# Tuning a nanobody against a DUF1249 protein

The target is a bacterial DUF1249 domain-containing protein.

Target sequence: MPHRFDISRIIALLKKNPLTSKVEILTLDEIERRGFYKLRCTLISSKYKLDIKYIKTENDFLYSYQLYANRDVARWDNEPHYPNLRNYPHHYHYKENVSASEFSGEPIEDIKKVFSLVSEIIDSI

Starting nanobody, numbered sequentially along the chain: QVQLQESGGGLVQAGGSLRLSCAASGSSIEGYKAGWYRQAPGKQREFVAISNEEVSYYAGSVKGRFTISRDNAKNTVYLQMNSLEPEDTAVYYCNVRNDTDDYWGQGTQVTVSA

Backbone model:
């Protein structure tokens, strides 16, 4: 569970990032202590999008950062499927492999890491 | 309203350096994202470098060789290009943008000979 979740601050951070050309709010459903959030960042390379999903419940916080073009390219998420990886449940899907990620689960922190990695991936493609 | 004018392009031998300037007029570019793009003949315009005053990103083909910077007092964006290669030959465009505005220069030609 992130110490502080603020969707407006997250959206502002996404809009400020140099790689983002557009931010769309696809879903923003909040009721009491629960939330479901889906955002889409169109990147300056125009082919690539970053879909961001957050699911907040009373005791759980799930995130997904999905980079794609005409097909999936990379994903960072914390679905609890890989207990043998370091920094469980955080993990990273790239080129049909799953590996550890150094994410903390704090969106403001992790978004900065996502964009750094996205810039490297876009450069190699 | 912002108007952008690129300068500093030209002919240079491989391994050489150039510094492009993008002078903005009309309004301050402080707070805008600033970037450089390029277009080679027969190709689509491609990203080169972009910055929001705190963080900069570079295309992989130019990383380590090119540096974007700006001087808000001079209202100018720069691209320092080192270790130039023939594949860097293109028209280079300056861009500044925010949530509502998107300004482009007319471009400056860079030609790198073998």
């Amino acid at each position: 569970m992130p110490h502080r979740f603020d969707i407006s601050r997250i959206i502002a951070l996404l809009k400020k990032n140099p790689l983002t050309s557009k931010v769309e709010i696809l879903t923003l459903d909040e009721i009491e202590r629960r939330g479901f959030y889906k955002l889409r960042c169109t990147l300056i390379s125009s082919k690539y999008k970053l879909d961001i999903k957050y699911i907040k419940t009373e005791n759980d916080f799930l995130y997904s950062y999905q980079l794609y073009a005409n097909r999936d390219v990379a994903r960072w998420d914390n679905e609890p499927h890989y207990p043998n990886l370091r920094n469980y449940p955080h993990h990273y899907h790239y080129k049909e492999n799953v590996s550890a990620s150094e994410f903390s689960g704090e969106p403001i922190e992790d978004i900065k890491k996502v964009f750094s990695l996205v810039s490297e991936i876009i450069d190699s493609i | 309203q912002v108007q952008l004018q690129e300068s500093g392009g030209g002919l240079v031998q491989a391994g050489g350096s150039l510094r492009l300037s993008c002078a903005a007029s009309g309004s301050s570019i402080e707070g805008y994202k600033a970037g450089w793009y390029r277009q080679a003949p027969g190709k689509q315009r491609e990203f080169v470098a972009i910055s929001n005053e705190e963080v900069s990103y570079y295309a992989g083909s130019v990383k380590g060789r090119f540096t974007i910077s700006r001087d808000n007092a001079k209202n100018t964006v720069y691209l320092q290009m080192n270790s130039l290669e023939p594949e860097d030959t293109a028209v280079y465009y300056c861009n500044v943008r925010n949530d509502t505005d998107d300004y482009w220069g007319q471009g400056t030609q860079v030609t790198v000979s073998a």

All structures and binding changes here come from a structure prediction model's assessment of each variant, and none is measured.

## Round 1: E30S, S56A

With E30S in CDR1 and S56A in CDR2, predicted binding is essentially unchanged. Neither position touches the target consistently, before or after. The starting design remains the parent sequence, the best so far, on which each new round builds.

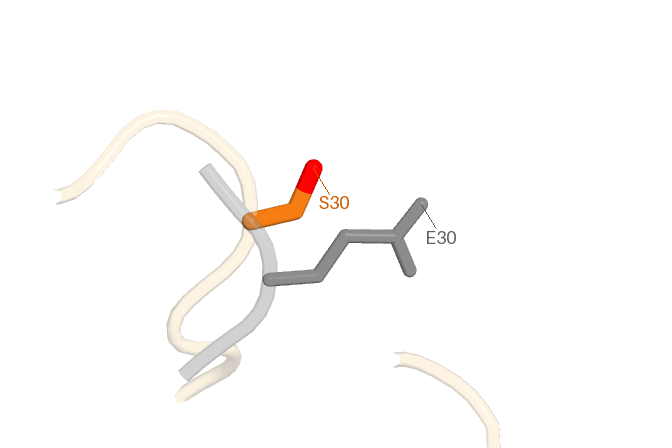
E30S, with no target residue near enough to draw; close-ups show old side chains in gray, new ones in orange and target residues in blue. These views use one predicted model apiece and draw its polar contacts as dashes; the text counts only contacts that most of the models share.

## Round 2: K33R, Y58F, R97E

K33R, Y58F and R97E together are predicted to be severely damaging, leaving no reliable complex. In the parent sequence, CDR1's Lys33 hydrogen-bonds to the backbone of target Lys15, Asn17 and Thr20, while Tyr58 and Arg97 only graze the surface. Arginine keeps the charge, but its broad, flat tip may not fit where lysine's compact amine does. That is an inference, and all three substitutions are dropped.

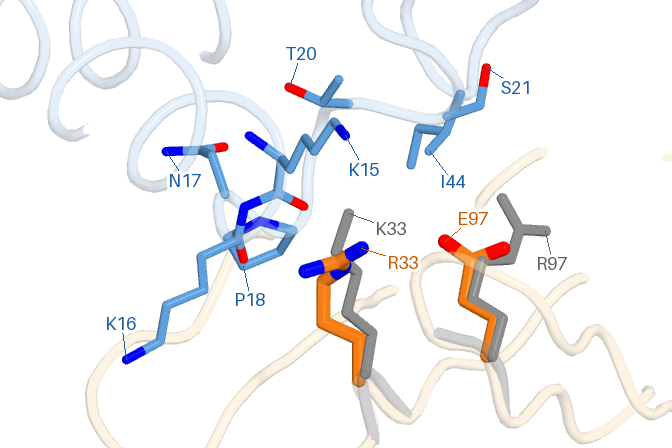
K33R and R97E laid onto the earlier pose, near target Lys15 to Pro18, Thr20, Ser21 and Ile44.

## Round 3: I50V, R97H

The modelled interface improves with I50V and R97H. In CDR2, Val50 keeps isoleucine's contacts with target Pro18 and Ile44 and adds Leu19, while His97 in CDR3 makes no lasting contact. The binder's framework also engages further, with Tyr37 reaching Ile44 and Phe47 reaching Leu19 and Ser119. A smaller side chain at 50 may let these surfaces settle closer. Both substitutions enter the parent sequence.

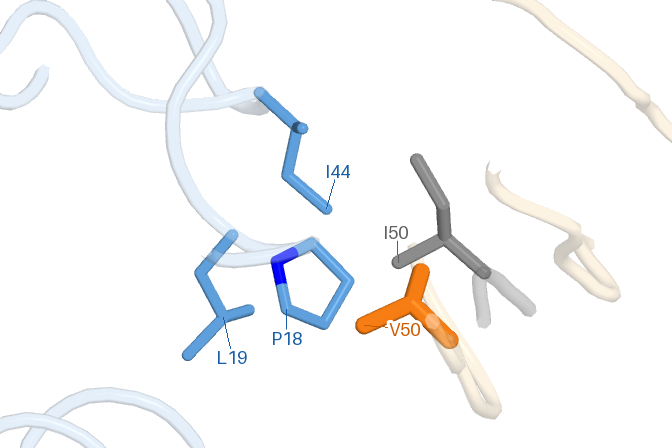
I50V beside target Pro18, Leu19 and Ile44.

## Round 4: S51Q, N52W, Y58L

Three CDR2 substitutions, S51Q, N52W and Y58L, rank far worse and are discarded. The model cannot place the binder with confidence. Previously, Ser51 brushed target Pro18, Asn52 hydrogen-bonded to the backbone of Lys16, and the binder's backbone at 58 bonded to Ser119. The larger side chains at 51 and 52 may disturb this arrangement.

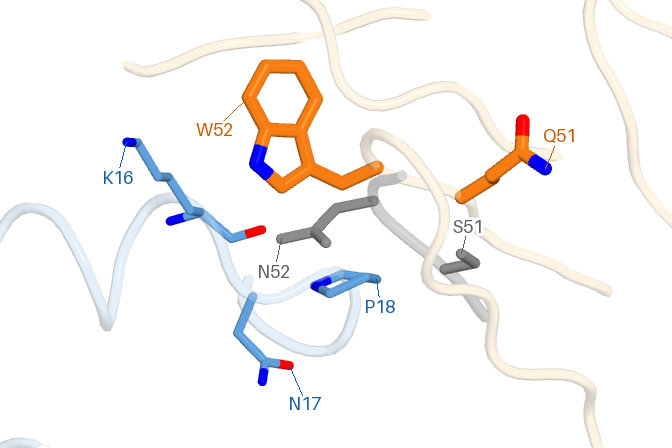
N52W and S51Q near target Lys16, Asn17 and Pro18.

## Round 5: K33E, N52I, Y57S

Predicted binding is much weaker with K33E, N52I and Y57S, and no dependable pose emerges. Glutamate cannot donate Lys33's hydrogen bonds, nor can isoleucine's side chain replace Asn52's. Serine removes the Tyr57 ring, which spans target Asn17, Pro18 and Leu19 on a loop and Phe115, Ser116 and Ser119 on a helix. Any of these losses could matter, and the parent sequence stands.

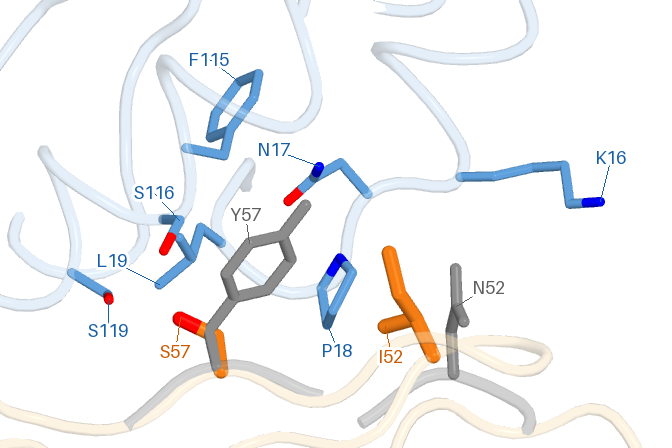
Y57S and N52I laid onto the earlier pose, beside target Lys16 to Leu19, Phe115, Ser116 and Ser119.

## Round 6: V50I, S56A, D102N

The combination of V50I, S56A and D102N ranks worse and is set aside. Ile50 touches the same target residues as valine, but binder Tyr37 loses Ile44. Since positions 56 and 102 stay clear of the target, isoleucine's extra carbon is the likeliest cause.

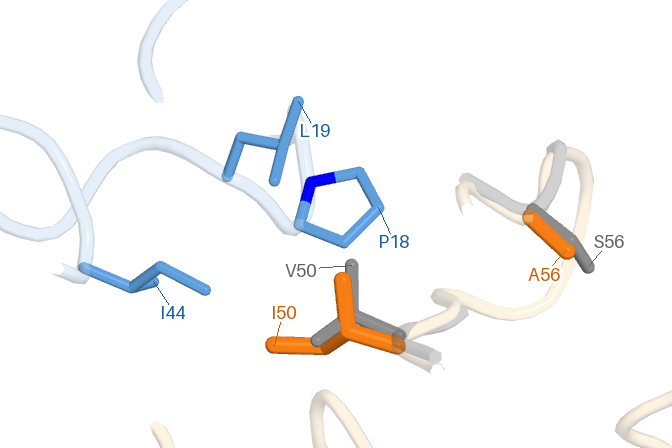
V50I and S56A, with target Pro18, Leu19 and Ile44.

## Round 7: V50T, S51E, Y57N

With V50T, S51E and Y57N, the modelled interface deteriorates sharply, and the docking becomes uncertain. Threonine would bring a hydroxyl to the nonpolar patch of target Pro18, Leu19 and Ile44, and glutamate adds a charge nearby. Asparagine can hydrogen-bond but cannot cover the surface that Tyr57 does. None is kept.

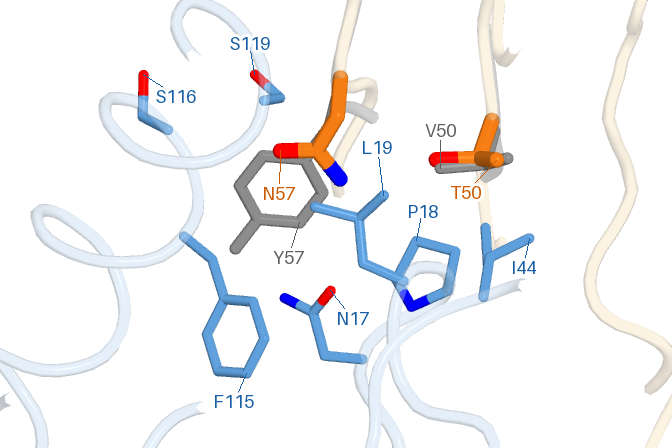
Y57N and V50T near target Asn17 to Leu19, Ile44, Phe115 and Ser119.

## Round 8: Y57Q, A59V

Y57Q with A59V is predicted to be very damaging, and the pair is rejected. No convincing complex forms. Ala59 only skimmed target Ser119 and Glu120, so suspicion falls mainly on the lost ring at 57, whose flat packing face a flexible glutamine cannot supply.

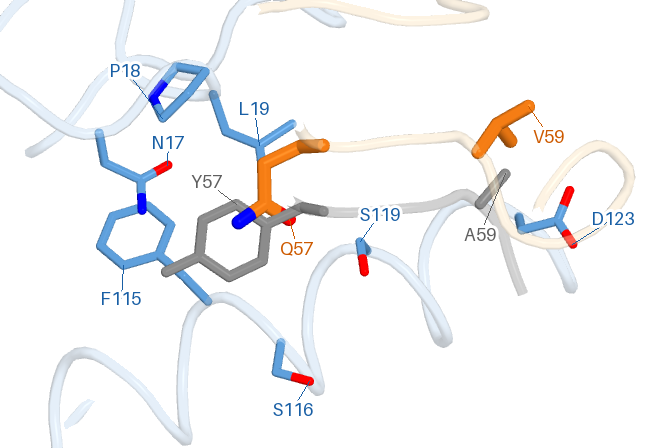
Y57Q and A59V near target Asn17 to Leu19, Phe115, Ser119 and Asp123.

## Round 9: V50I, N52K, Y57W

The variant carrying V50I, N52K and Y57W ranks far worse, without a trustworthy pose. Tryptophan is aromatic but may be too large for Tyr57's place between the target's loop and helix. Lys52 would also put a positive charge near target Lys16. These effects cannot be separated, and the parent sequence is unchanged.

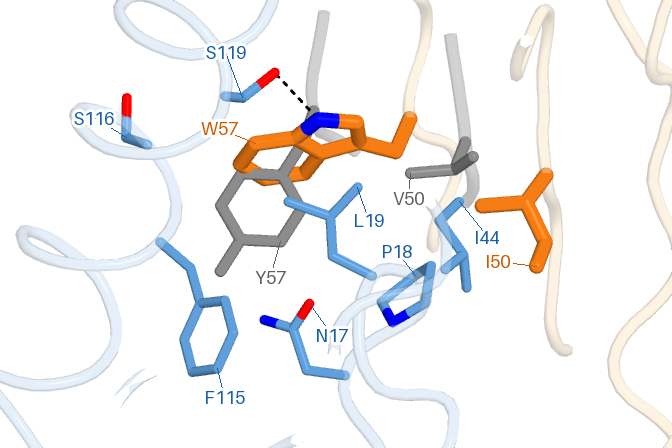
Y57W and V50I beside target Asn17 to Leu19, Ile44, Phe115 and Ser119.

## Round 10: V50I, S56A, T100D

V50I, S56A and T100D give weaker predicted binding and are not retained. Positions 56 and 100 make no stable target contact. Ile50 lacks valine's contact with target Leu19, while binder Tyr37 loses Ile44 and Phe47 loses Ser119. As in round 6, isoleucine seems to hold the framework slightly away.

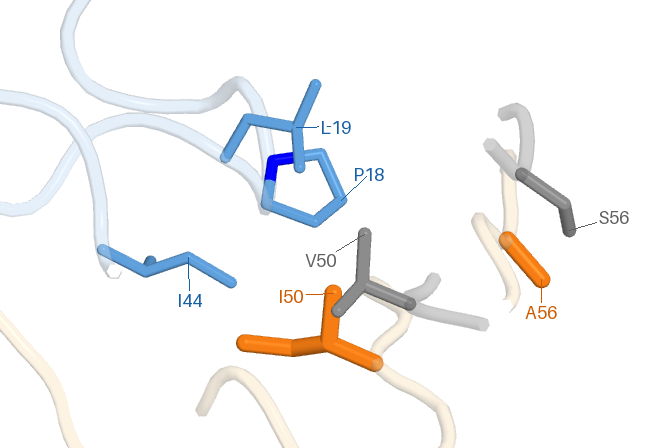
V50I and S56A, shown with target Pro18, Leu19 and Ile44.

## Round 11: N52D, V55N, Y58V

The modelled interface deteriorates badly under N52D, V55N and Y58V, with no clear placement of the binder. Aspartate lacks the amide donor that Asn52 offers the backbone of target Lys16, and Asn55 replaces a nonpolar contact on Pro18 with a polar group. Either could contribute, as could Val58, so the parent sequence stays.

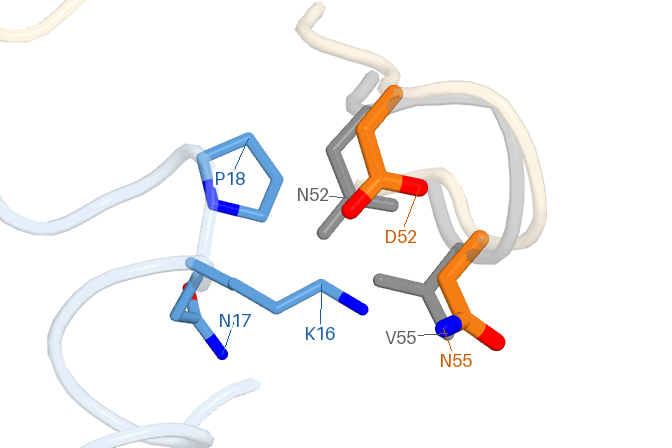
N52D and V55N laid onto the earlier pose, near target Lys16, Asn17 and Pro18.

## Round 12: V55I, H97R, D99N

Predicted binding is stronger with V55I, H97R and D99N. CDR3 now engages the target's strand: Arg97 rests against Ser21, and Asn99 hydrogen-bonds to the backbone of Val23 while touching nearby Lys15. Binder Lys33 gains another hydrogen bond to Thr20.

These gains appear to outweigh looser packing by Ile55 and Lys33 on target Pro18, and the loss of Tyr37's contact with Ile44 and Phe47's with Leu19. All three substitutions join the parent sequence.

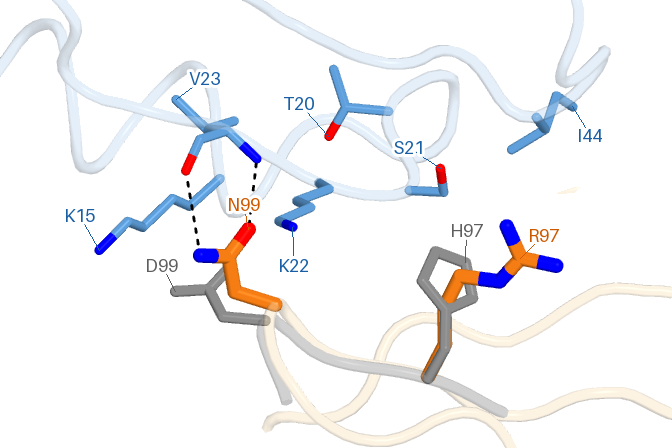
D99N and H97R, with the old binder laid onto the new pose, near target Lys15, Thr20 to Val23 and Ile44.

## Round 13: E30S, S56T, R97H

E30S, S56T and R97H are predicted to be tolerated, with no real gain, so the parent sequence holds. Positions 30 and 56 again stay off the target. His97 trades arginine's packing on target Ser21 for a hydrogen bond to the backbone of Thr20, apparently an even exchange.

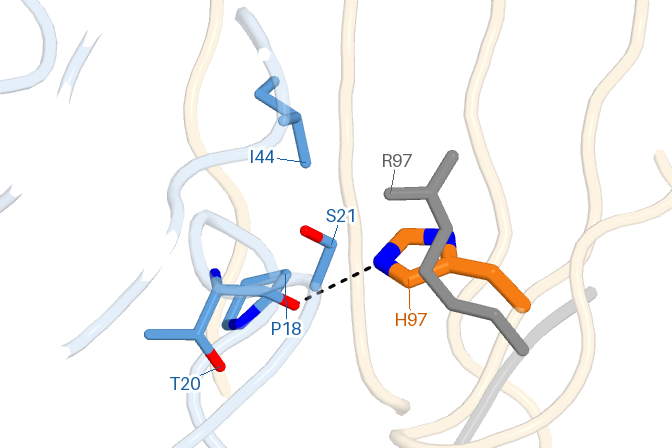
R97H beside target Pro18, Thr20, Ser21 and Ile44.

## Round 14: V50F, N52Y, N99E

Together, V50F, N52Y and N99E rank far worse, yield no credible pose and are dropped. Phenylalanine may crowd target Pro18 and Ile44, where even isoleucine seemed too large. Glu99 removes the amide that bonded to target Val23. Tyr52's own effect cannot be read from this combination.

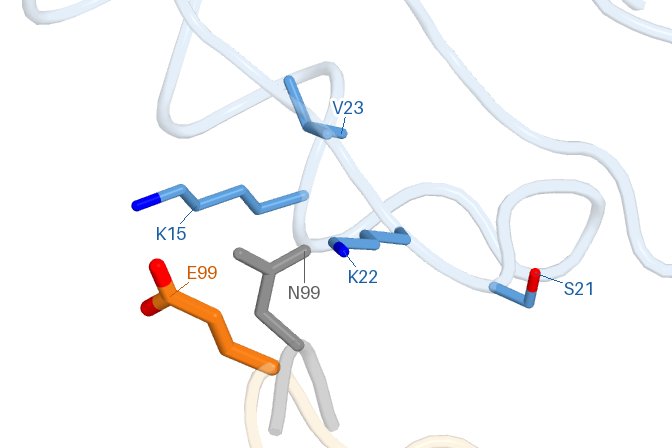
N99E laid onto the earlier pose, near target Lys15 and Ser21 to Val23.

## Round 15: V50I, N52L, N99D

V50I, N52L and N99D make predicted binding much weaker. Asp99 forms a salt bridge with target Lys15 but gives up the bond to Val23. Leu52 lies against target Lys16 and Pro18 without asparagine's hydrogen bond, and binder Lys33 loses its added bond to Thr20. The salt bridge apparently cannot offset these losses and the return of Ile50, and nothing carries forward.

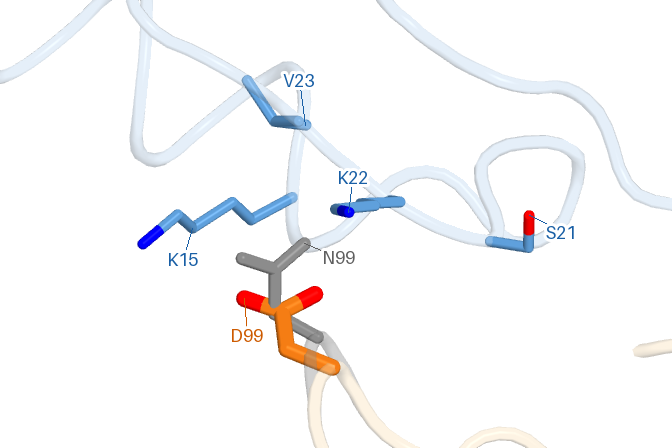
N99D near target Lys15 and Ser21 to Val23.

## Round 16: R97L, N99E

With R97L and N99E, the modelled interface deteriorates greatly, and the parent sequence is retained. Leu97 loses touch with target Ser21, while Glu99 pairs with Lys15 at the expense of the Val23 hydrogen bond. A carboxylate cannot donate to a backbone carbonyl as an amide can, which may explain why both acids fare poorly at 99.

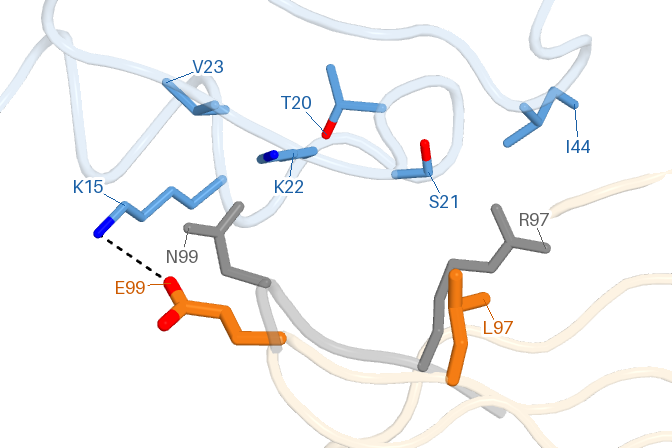
N99E and R97L near target Lys15, Thr20 to Val23 and Ile44.

## Round 17: N52Y, A59K, R97Y

The trio of N52Y, A59K and R97Y is predicted to be advantageous and is carried forward. Tyr52 gives up asparagine's hydrogen bond but packs against target Lys16 and Pro18. Lys59 reaches target Asp123, which alanine hardly touched, and forms a salt bridge. Tyr97 hydrogen-bonds to the backbone of Pro18 and lies against Ser21 and Ile44, using both hydroxyl and ring. Binder Asn99 shifts its packing from Lys15 to Lys22.

No substitution can take sole credit, but the result suggests that Tyr52 was not the main problem in round 14.

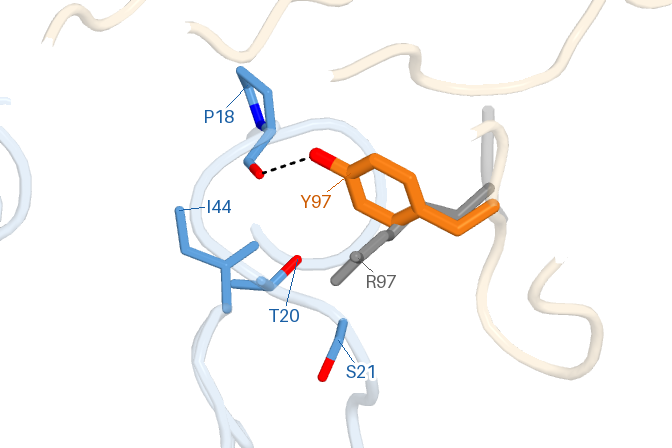
R97Y beside target Pro18, Thr20, Ser21 and Ile44.

## Round 18: Y57F, N99Y

Y57F with N99Y ranks worse and is not adopted. Phe57 preserves the ring's packing but lacks the hydroxyl that bonded to target Asn17. Tyr99 still touches target Lys22 but loses the bond to Val23. With the packing largely intact, the two missing hydrogen bonds are a plausible explanation.

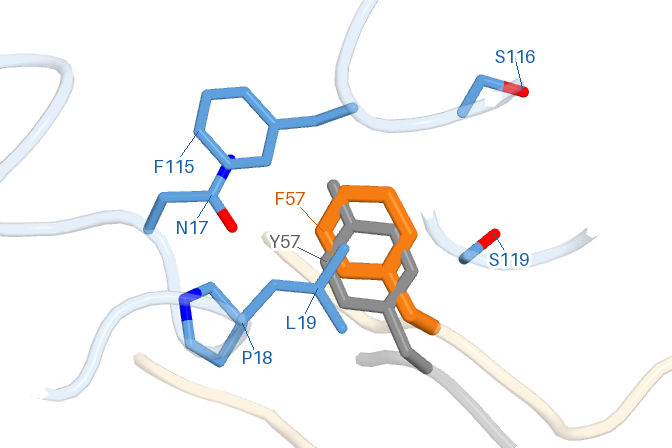
Y57F beside target Asn17 to Leu19, Phe115, Ser116 and Ser119.

## Round 19: Y52I, Y97R

Predicted binding is far weaker with Y52I and Y97R, and the model finds no secure pose. The variant removes one ring from target Lys16 and Pro18 and another from Ser21 and Ile44, along with Tyr97's hydrogen bond. Arg97 served in earlier parent sequences, so branched Ile52 may be the greater problem, though it is never tested alone. Both are rejected.

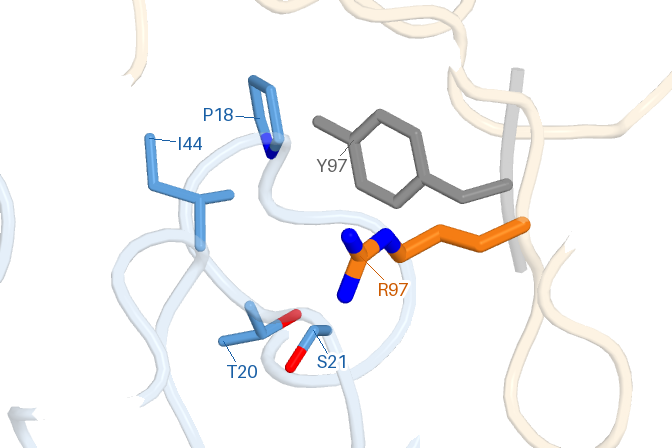
Y97R near target Pro18, Thr20, Ser21 and Ile44.

## What this target wants from a binder

The best design comes from round 17 and ranks far better than the start, with a confidently predicted interface. It carries I50V, N52Y, V55I, A59K, R97Y and D99N.

Final sequence: QVQLQESGGGLVQAGGSLRLSCAASGSSIEGYKAGWYRQAPGKQREFVAVSYEEISYYKGSVKGRFTISRDNAKNTVYLQMNSLEPEDTAVYYCNVYNNTDDYWGQGTQVTVSA

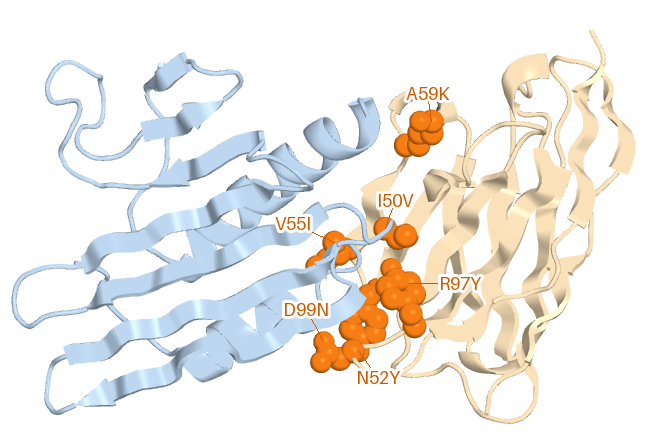
The final complex, with the target in pale blue, the binder in pale orange and side chains that differ from the start as orange spheres.

The predictions favor a binder that surrounds the target's Asn17 to Thr20 loop. Lys33 donates hydrogen bonds to the backbone there, and Tyr57 bridges loop and helix, with its hydroxyl on target Asn17. A small nonpolar valine at 50 suits target Pro18 and Ile44, supported by binder Phe47 and Ile55, with tyrosines at 52 and 97 adding further packing.

At the edges, the model favors a neutral amide at 99 for the backbone of target Val23, and the best design meets target Asp123 with Lys59 and the backbone of Gly60. The substitutions tried at binder positions 30 and 56 appear to matter little.

The predictions argue against replacing Lys33 or Tyr57, enlarging Val50 or making it polar, using isoleucine or leucine at 52, and placing an acid at 99, even when it gains a salt bridge. Because substitutions always came in groups, each of these preferences remains an inference.